# An antibody Fv against a YlxR family protein

An aspartate sits on a helix beside an isoleucine, placing a negative charge at the edge of a hydrophobic patch. This site belongs to a YlxR family protein from a Chloroflexota bacterium. All structures and binding outcomes here came from computational prediction, and none was measured in an assay.

Target sequence: MNTRRRHVPQRSCIACKAKTAKRDLLRIVAKPDDGIAFDSGGKLSGRGAYLCVECAVKPLNIRKGRLEHTLRTKIADEEWQAVTAELIDYTAALSQVHTV

Starting Fv: VH: QVQLQQSGAELVKPGASVKLSCKASGYNFTKKAINWVRQRPEQGLEWIGWIDPKDGKTQYNEKFKGKATLTTDTSSSTAYMQLSRLTSEDSAVYFCARSYLALSFDYWGQGTLVTVSA VL: DIVMTQSPATLSVTPGDRVSLSCRASQSVDAYLHWYQQKSHESPRLLIKYIWVRQSGIPSRFSGSGSGSDFTLSINSVEPEDVGVYYCQNAHNNIATFGAGTKLELK

The two are predicted to dock like this:
């Protein structure tokens, strides 16, 4: 019986550039209209960028313009604040004992 | 609209206990934690602890362990804090506040004044 | 325990001034830093969560910045209604700790 080690897809964090397993990264996707969404389930279609949990809790180190370039979309300031809050909420839920 | 309505002022003797209430409305009570915060006269804010109404789990500031006990009644959407063995140092306004993840307190009650006097 | 140090204790300003209120944590709190305003005889109000995310209904003259352990609340043109005490709050590890506050007053 042959068993093979599965290869785990890797991606680079857009902020710190560290490579890690794709499933350990937070995915941000371009919406069909201009703008972005946090893809917590990994199921949204579109051009994606990835962020590690360490960088997610340091949102001021994430360059909005680099994300706009990578995703080929415009990001309004209000949308940027909302998405960074979602990323931090998600990261907090991974480490806290009470959740929804 | 979200509202946290706190019980009225309390005047108690040293050594006694008091139970304060915080009635929530305008949201699903089991989806957000209730925090308690003390403010002594002309002083800053001191976090006491939180309770998760979903399962009754609590976290306390170490300073208030043994002093404060947090409970909830989900059928009435009410959070409670019992303060025990009161001294004059416990005279303060006590706020309840709602939080979601990462303890951001987005809605506050009006506060309950507790006065401990011999 | 994380200690939150706010400075100055009191800040006297003229309407229209740009002001900055400092908050320093004794160790990193990541993004888990929030700002509150408390006006005289009122409950505190959440202004900004996660260092920089302004709450609904908060005027755009309020902004937050910083990272890790060094944080700033800025008011880019102070108005008379901004008088009050401003608190920073750490929320790291499911524990909340407040700074002692900065009192903002008009000259």
């Amino acid at each position: 019986m042959n068993t093979r080690r599965r290869h785990v897809p890797q991606r680079s964090c857009i902020a710190c550039k560290a490579k890690t397993a794709k499933r350990d990264l937070l995915r941000i996707v371009a919406k069909p209209d201009d703008g972005i969404a946090f893809d917590s389930g990994g199921k949204l279609s579109g051009r994606g960028a990835y962020l590690c949990v360490e960088c997610a809790v340091k949102p001021l180190n994430i360059r909005k313009g680099r994300l706009e370039h990578t995703l080929r979309t415009k990001i309004a300031d209000e949308e940027w604040q909302a998405v960074t809050a979602e990323l931090i909420d998600y990261t907090a839920a991974l480490s806290q004992v009470h959740t929804v | 609209q979200v509202q946290l309505q706190q019980s009225g002022a309390e005047l108690v003797k040293p050594g006694a206990s008091v139970k304060l209430s915080c009635k929530a409305s305008g949201y699903n009570f089991t989806k957000k934690a209730i925090n308690w915060v003390r403010q002594r006269p002309e002083q800053g804010l001191e976090w006491i602890g939180w309770i998760d109404p979903k399962d009754g789990k609590t976290q306390y500031n170490e300073k208030f362990k043994g002093k404060a006990t947090l409970t909830t009644d989900t059928s009435s959407s009410t959070a409670y804090m019992q303060l025990s063995r009161l001294t004059s140092e416990d005279s303060a306004v006590y706020f309840c506040a709602r939080s979601y993840l990462a303890l951001s307190f987005d809605y506050w009650g009006q506060g309950t004044l507790v006065t401990v006097s011999a | 325990d994380i200690v939150m140090t706010q400075s100055p204790a009191t800040l006297s300003v003229t309407p229209g001034d740009r002001v900055s209120l400092s908050c320093r944590a004794s160790q990193s709190v990541d993004a888990y830093l929030h700002w509150y305003q408390q006006k005289s005889h009122e409950s505190p109000r959440l202004l900004i969560k996660y260092i920089w995310v302004r709450q609904s209904g908060i005027p755009s003259r309020f902004s937050g910045s910083g990272s890790g352990s060094d944080f700033t609340l800025s008011i880019n043109s102070v108005e008379p209604e901004d008088v009050g005490v401003y608190y920073c709050q750490n929320a790291h590890n499911n524990i909340a700790t407040f700074g002692a506050g900065t009192k903002l007053e008009l000259k």

Binder residues carry H: for heavy chain or L: for light chain, while target residues have no prefix. Numbering is sequential along each chain.

Initially, L:Tyr50 lay against Ala85, Ile88 and Asp89, hydrogen bonding to the aspartate. L:Ala31 and L:Tyr32 also met Ile88, and L:Trp52 covered Pro59, Leu60, Trp80 and Thr84. Each round was compared with the working design, the best so far.

## The patch around Ile88

Under H:Ala33Lys, L:Ala31Asn and L:Tyr32Phe in round 1, predicted affinity moved sharply downward. L:Ala31 had shared a backbone hydrogen bond with Val57 and nestled against Val57, Pro59 and Ile88, a greasy setting that may suit asparagine poorly. The variant could not be placed reliably, leaving the cause uncertain.

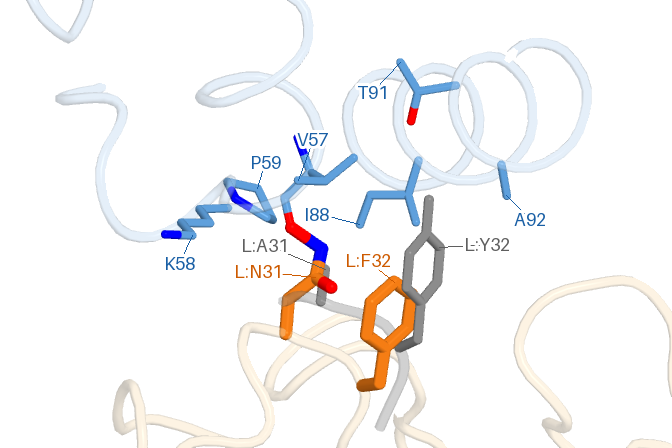
L:Ala31Asn and L:Tyr32Phe near Val57, Pro59 and Ile88, with old side chains gray, new ones orange and target residues blue. Throughout, dashed lines are the polar contacts of just the one model drawn; the discussion ignores those that don't recur across predictions.

For L:Tyr32Trp, L:Tyr50Leu and L:Trp52Phe in round 2, the predicted outcome was a large loss of affinity. No dependable pose emerged. Three contacting aromatics had changed size together, and leucine could not supply the hydrogen bond to Asp89.

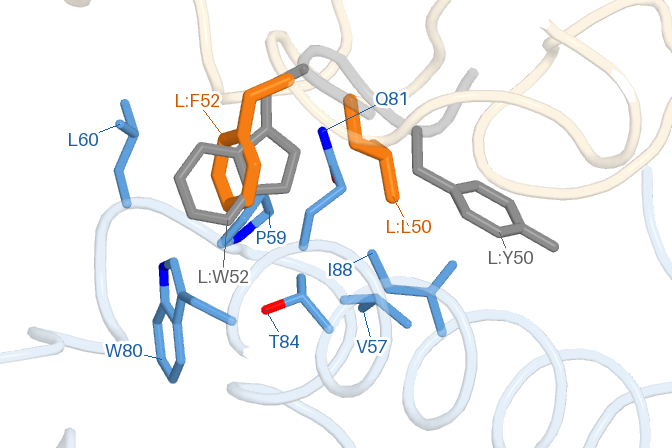
L:Trp52Phe and L:Tyr50Leu near Pro59, Leu60, Trp80 and Ile88.

With H:Lys54Phe, H:Phe105Leu and L:Ala31Val in round 3, the modelled complex seemed far more loosely bound, and its pose was uncertain. Only L:Ala31 had made substantial target contacts, but any of the three could have been responsible.

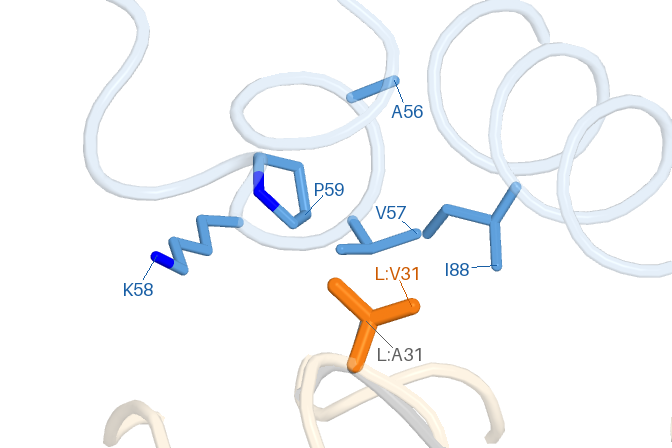
L:Ala31Val near Val57, Pro59 and Ile88, with the variant laid onto the earlier pose.

In round 4, H:Ala102Pro, L:Val29Ile, L:Ala31Val and L:Ile51Met were predicted to boost affinity, and all were carried forward. H:Pro102, in CDR-H3, rested on Ile88, whereas the alanine had only grazed Gln96. As the pose shifted, L:Val31 gave up Val57 and Ile88 and settled on Pro59 and Leu60. L:Ile29 stayed off the target, and L:Met51 merely brushed Leu60.

L:Asp30 moved from Val57 to Lys58 and Leu60, H:Lys54 bonded to the Gln96 backbone, and H:Leu101 left Asp89 and Ala93. The new nonpolar pairings plausibly helped. Since L:Val31 also appeared in round 3, its effect evidently depended on, or was outweighed by, its companions.

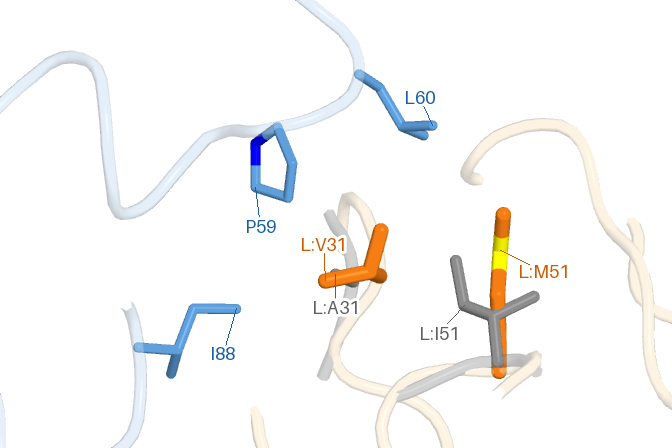
L:Ala31Val and L:Ile51Met near Pro59, Leu60 and Ile88, with the old binder laid onto the new pose.

## The stretch from Val57 to Leu60

Under L:Asp30Gln, L:Val31Leu and L:Tyr32Ser in round 5, computed affinity moved downward. The glutamine bonded to the Leu60 backbone, and the leucine reached Thr84 and Ile88. Serine, however, lost the tyrosine's hydrogen bond to the Val57 backbone and most of its packing on Val57 and Ile88. The shifted pose also broke a salt bridge between L:Lys49 and Asp89. These losses may have outweighed the gains.

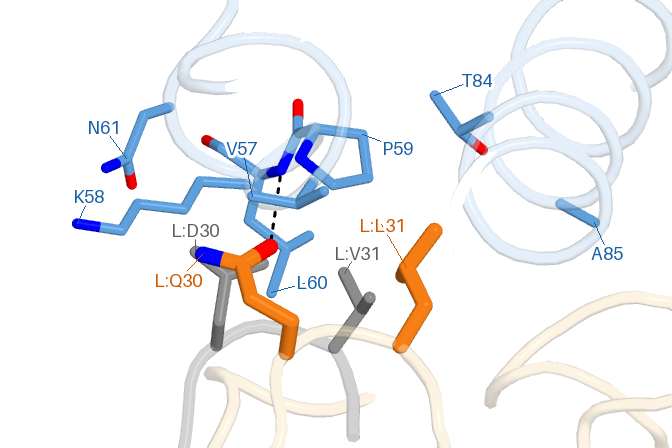
L:Asp30Gln and L:Val31Leu near Lys58, Pro59, Leu60 and Thr84.

For H:Asp55Gly, H:Leu101Ala and L:Asp30Tyr in round 6, the prediction was a large loss of affinity. H:Gly55 made no contact, H:Ala101 settled against Ala92 and Gln96, and L:Tyr30 lay on Lys58 and Pro59 while bonding to the Leu60 backbone. But L:Val31 left Pro59, and L:Tyr32 lost its bond to Val57. The bulky ring may have displaced its CDR-L1 neighbours.

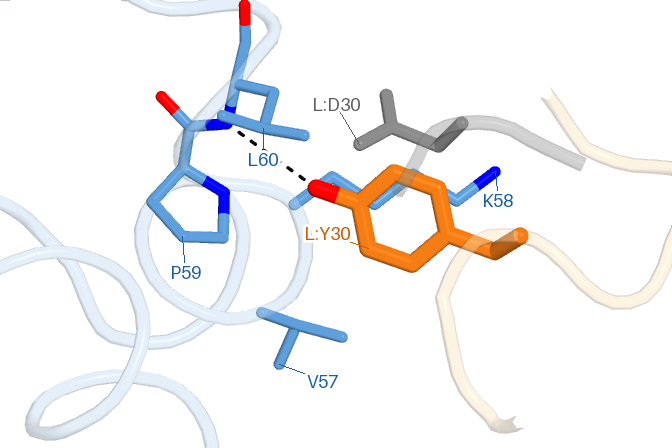
L:Asp30Tyr beside Val57, Lys58, Pro59 and Leu60.

## Asp89 and its helix

With L:Tyr32Phe, L:Lys49Asp and L:Met51Asp in round 7, the predicted complex seemed much more loosely bound. No reliable pose was found, but the chemistry suggested trouble. The framework lysine paired with Asp89 had become a like charge, another carboxylate had been placed near Leu60, and the hydroxyl of L:Tyr32 was gone.

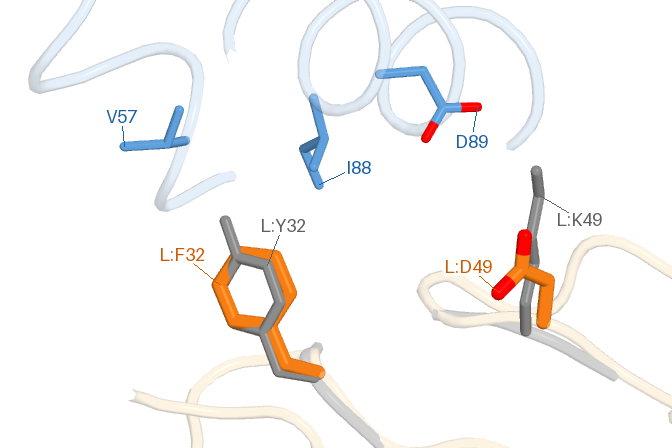
L:Tyr32Phe and L:Lys49Asp near Val57, Ile88 and Asp89, with the variant laid onto the earlier pose.

In round 8, H:Lys54Arg, H:Leu101Val and L:Tyr50Leu were predicted to compromise affinity severely, again without a trustworthy pose. H:Lys54 had bonded to the backbone of Gln96 and Val97, while H:Leu101 had made only glancing contact. As in round 2, losing the ring and hydroxyl of L:Tyr50 was a plausible cause.

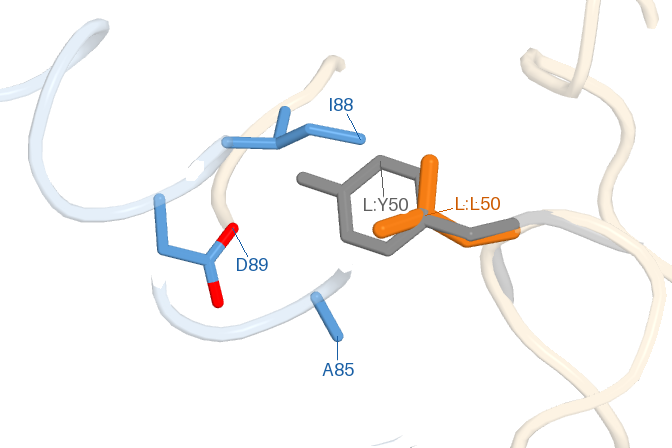
L:Tyr50Leu near Ala85, Ile88 and Asp89, with the variant laid onto the earlier pose.

Under H:Leu101Gly, L:Leu33Val and L:Val53Thr in round 9, predicted affinity moved upward, giving a new working design. L:Thr53 rested on Ala85, whereas valine had met Gln81. H:Gly101 skimmed Asp89 and Ala92, L:Val33 stayed off the target, and H:Lys54 lost its bond to Gln96. The contacts did not clearly explain the gain, though glycine may have eased crowding against the helix.

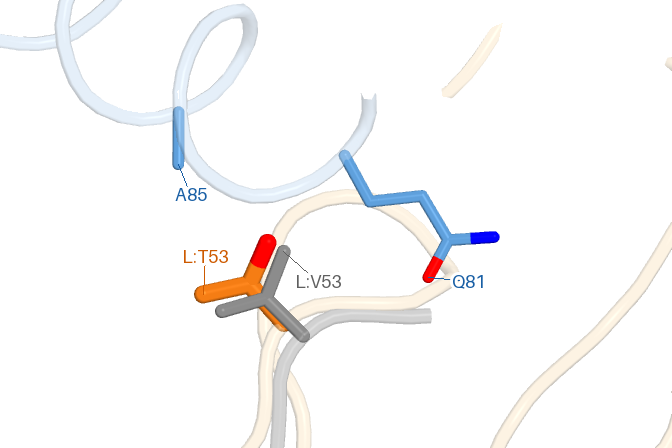
L:Val53Thr beside Gln81 and Ala85.

For H:Lys54Leu, H:Pro102Ala, L:Asp30Tyr and L:His92Tyr in round 10, the computed outcome was a large loss of affinity. H:Leu54 lost touch with Gln96, H:Ala102 gave up Ile88, and L:Tyr92, like the histidine, made no steady contact. L:Tyr30 kept Lys58 but not Leu60. The pose shifted, drawing L:Val31 off Leu60 and breaking the bond from L:Tyr32 to Val57. This echoed round 6, strengthening the suspicion that tyrosine at L:30 disturbed the loop.

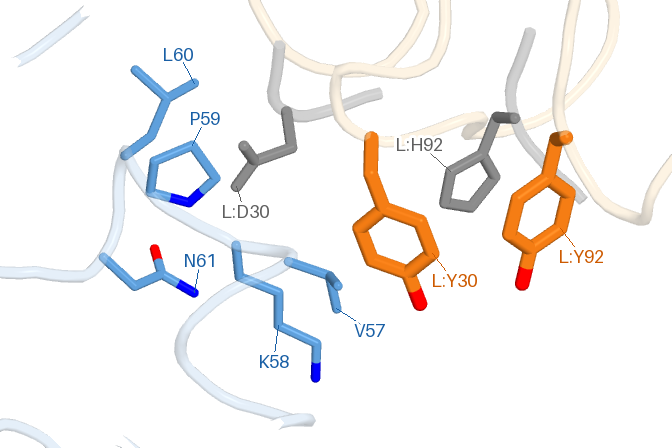
L:Asp30Tyr and L:His92Tyr near Val57, Lys58 and Leu60.

With H:Tyr100Ile, L:Tyr32Phe and L:Tyr50Phe in round 11, the modelled complex seemed more loosely bound. Both phenylalanines kept their hydrophobic contacts but lacked the hydrogen bonds to Val57 and Asp89. H:Ile100 only grazed Asp89, where the tyrosine had packed. The result suggested that the hydroxyls mattered, although the heavy chain mutation could have shared the blame.

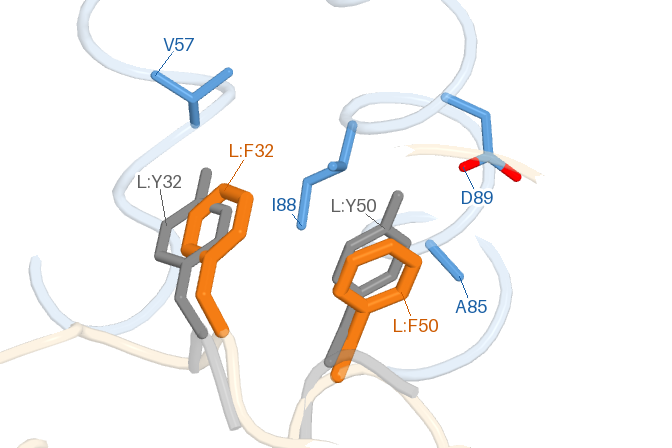
L:Tyr50Phe and L:Tyr32Phe near Val57, Ala85, Ile88 and Asp89.

In round 12, H:Gln59Met, H:Gly101Ile and L:Trp52Thr were predicted to compromise affinity. Tryptophan had spanned Leu60, Gln81 and Thr84, but the much smaller threonine reached only Gln81. H:Met59 made no contact, H:Ile101 brushed Ala92, and H:Tyr100 left Asp89 as the pose shifted. Lost aromatic coverage or renewed bulk at H:101 could have been responsible.

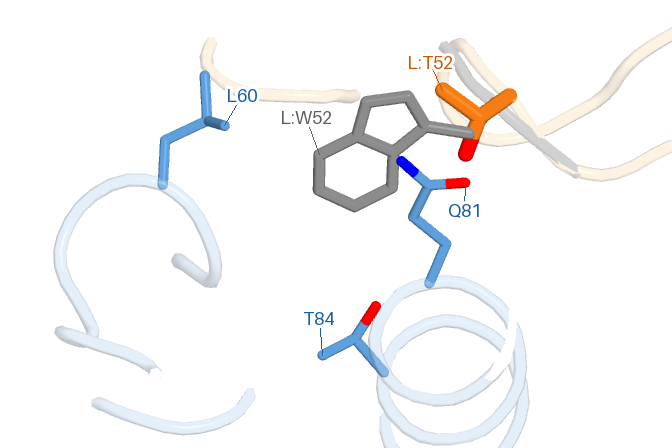
L:Trp52Thr beside Leu60, Gln81 and Thr84.

## Where CDR-L1 meets the helix

Under H:Thr30Asn, L:Asp30Lys and L:Tyr32Glu in round 13, predicted affinity moved steeply downward, and the binder had no well-defined placement. H:Thr30 had been clear of the target. Lysine at L:30 might have repelled Lys58, while glutamate offered a charge where Val57 and Ile88 had met a ring.

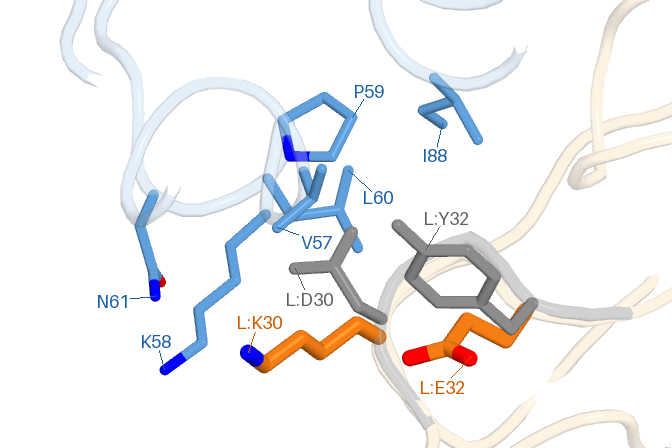
L:Tyr32Glu and L:Asp30Lys near Val57, Lys58 and Ile88, with the variant laid onto the earlier pose.

For L:Asp30Ser, L:Tyr32Asn and L:Tyr50Thr in round 14, a large loss of affinity was predicted, with the pose unresolved. The replacements could all form hydrogen bonds, but asparagine and threonine probably lacked the reach and surface with which the tyrosines had covered Ile88.

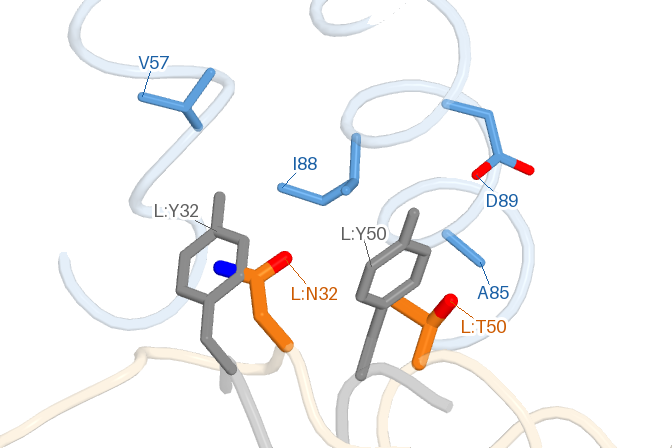
L:Tyr50Thr and L:Tyr32Asn near Val57, Ala85, Ile88 and Asp89.

With L:Asp30Tyr, L:Val31Ile, L:Tyr32Lys and L:Tyr50His in round 15, the computed complex seemed far more loosely bound. No pose was credible enough to interpret. Both tyrosines on Ile88 had again been replaced, and the shorter histidine may have been unable to reach Asp89.

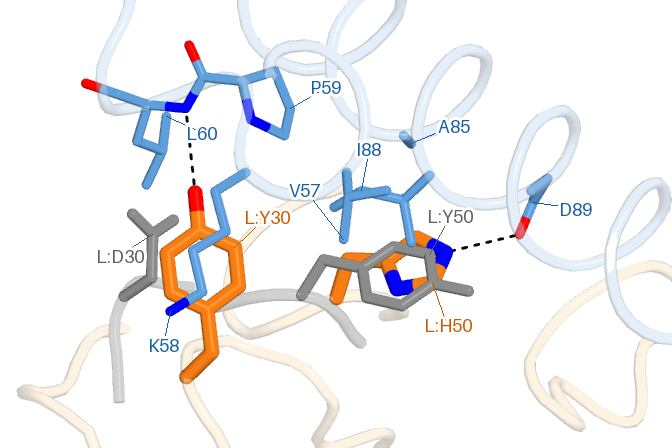
L:Asp30Tyr and L:Tyr50His near Lys58, Leu60, Ile88 and Asp89.

## The rim near the target's tail

In round 16, H:Ile34Met, H:Asp55Asn and L:His92Tyr were predicted to boost affinity and joined the working design. Neither heavy chain position contacted the target steadily, before or after. L:Tyr92, in CDR-L3, now brushed Lys58 and Val100, which it had not done in round 10. Such faint contacts left the gain largely unexplained.

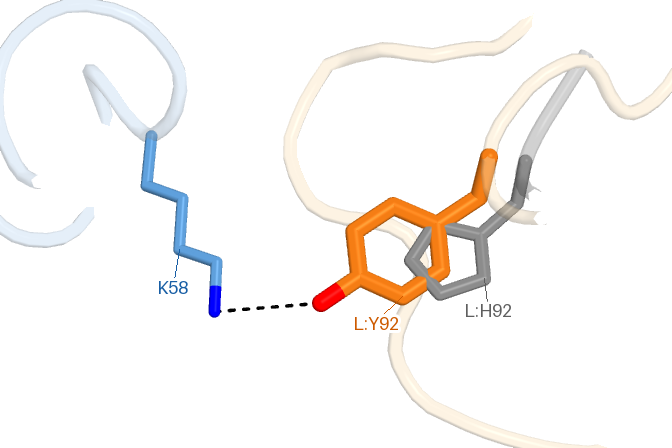
L:His92Tyr beside Lys58.

Under H:Lys54Gly, H:Lys57Asn and H:Ser99Gln in round 17, predicted affinity hardly moved, and the mutations were not kept. Light touches from H:Lys54 to Gln96 and from H:Ser99 to His98 disappeared, H:57 remained out of contact, and H:Tyr100 left Asp89. These contacts apparently contributed little.

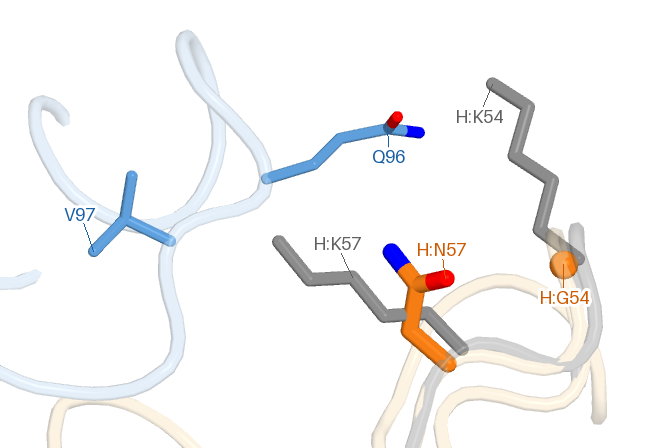
H:Lys57Asn and H:Lys54Gly near Gln96 and Val97.

## What the target wants

The best design combined the mutations of rounds 4, 9 and 16. It had a confidently modelled interface and was predicted to bind far better than the start.

Final Fv: VH: QVQLQQSGAELVKPGASVKLSCKASGYNFTKKAMNWVRQRPEQGLEWIGWIDPKNGKTQYNEKFKGKATLTTDTSSSTAYMQLSRLTSEDSAVYFCARSYGPLSFDYWGQGTLVTVSA VL: DIVMTQSPATLSVTPGDRVSLSCRASQSIDVYVHWYQQKSHESPRLLIKYMWTRQSGIPSRFSGSGSGSDFTLSINSVEPEDVGVYYCQNAYNNIATFGAGTKLELK

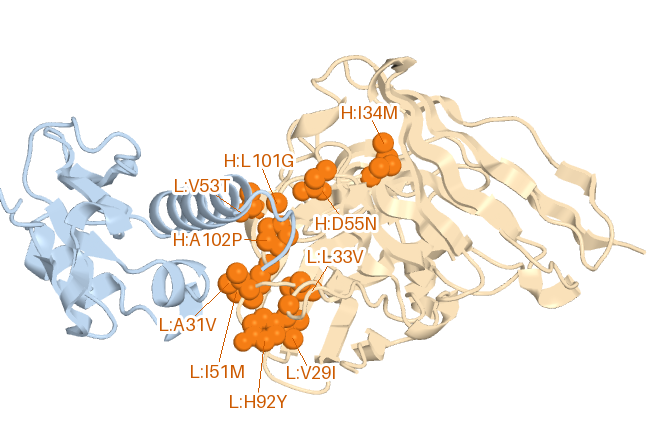
The whole final complex, with the target pale blue, the binder pale orange and side chains that differ from the start as orange spheres.

No mutation was tested alone, so these preferences are inferences. The predictions favored tyrosines at L:32 and L:50, their rings covering Ile88 and their hydroxyls available to the Val57 backbone and Asp89. Every variant replacing either fared worse. They also favored a positive charge at L:49 to pair with Asp89, and a broad tryptophan at L:52 across Leu60, Gln81 and Thr84.

Around this core, the predictions favored compact side chains: aspartate at L:30 beside Lys58 and Leu60, valine at L:31 on Pro59 and Leu60, threonine at L:53 on Ala85, and proline at H:102 on Ile88, next to glycine at H:101. The CDR-H2 rim appeared more tolerant. The predictions argued against tyrosine at L:30, like charges facing Lys58 or Asp89, and small or charged substitutes for the contacting light chain aromatics.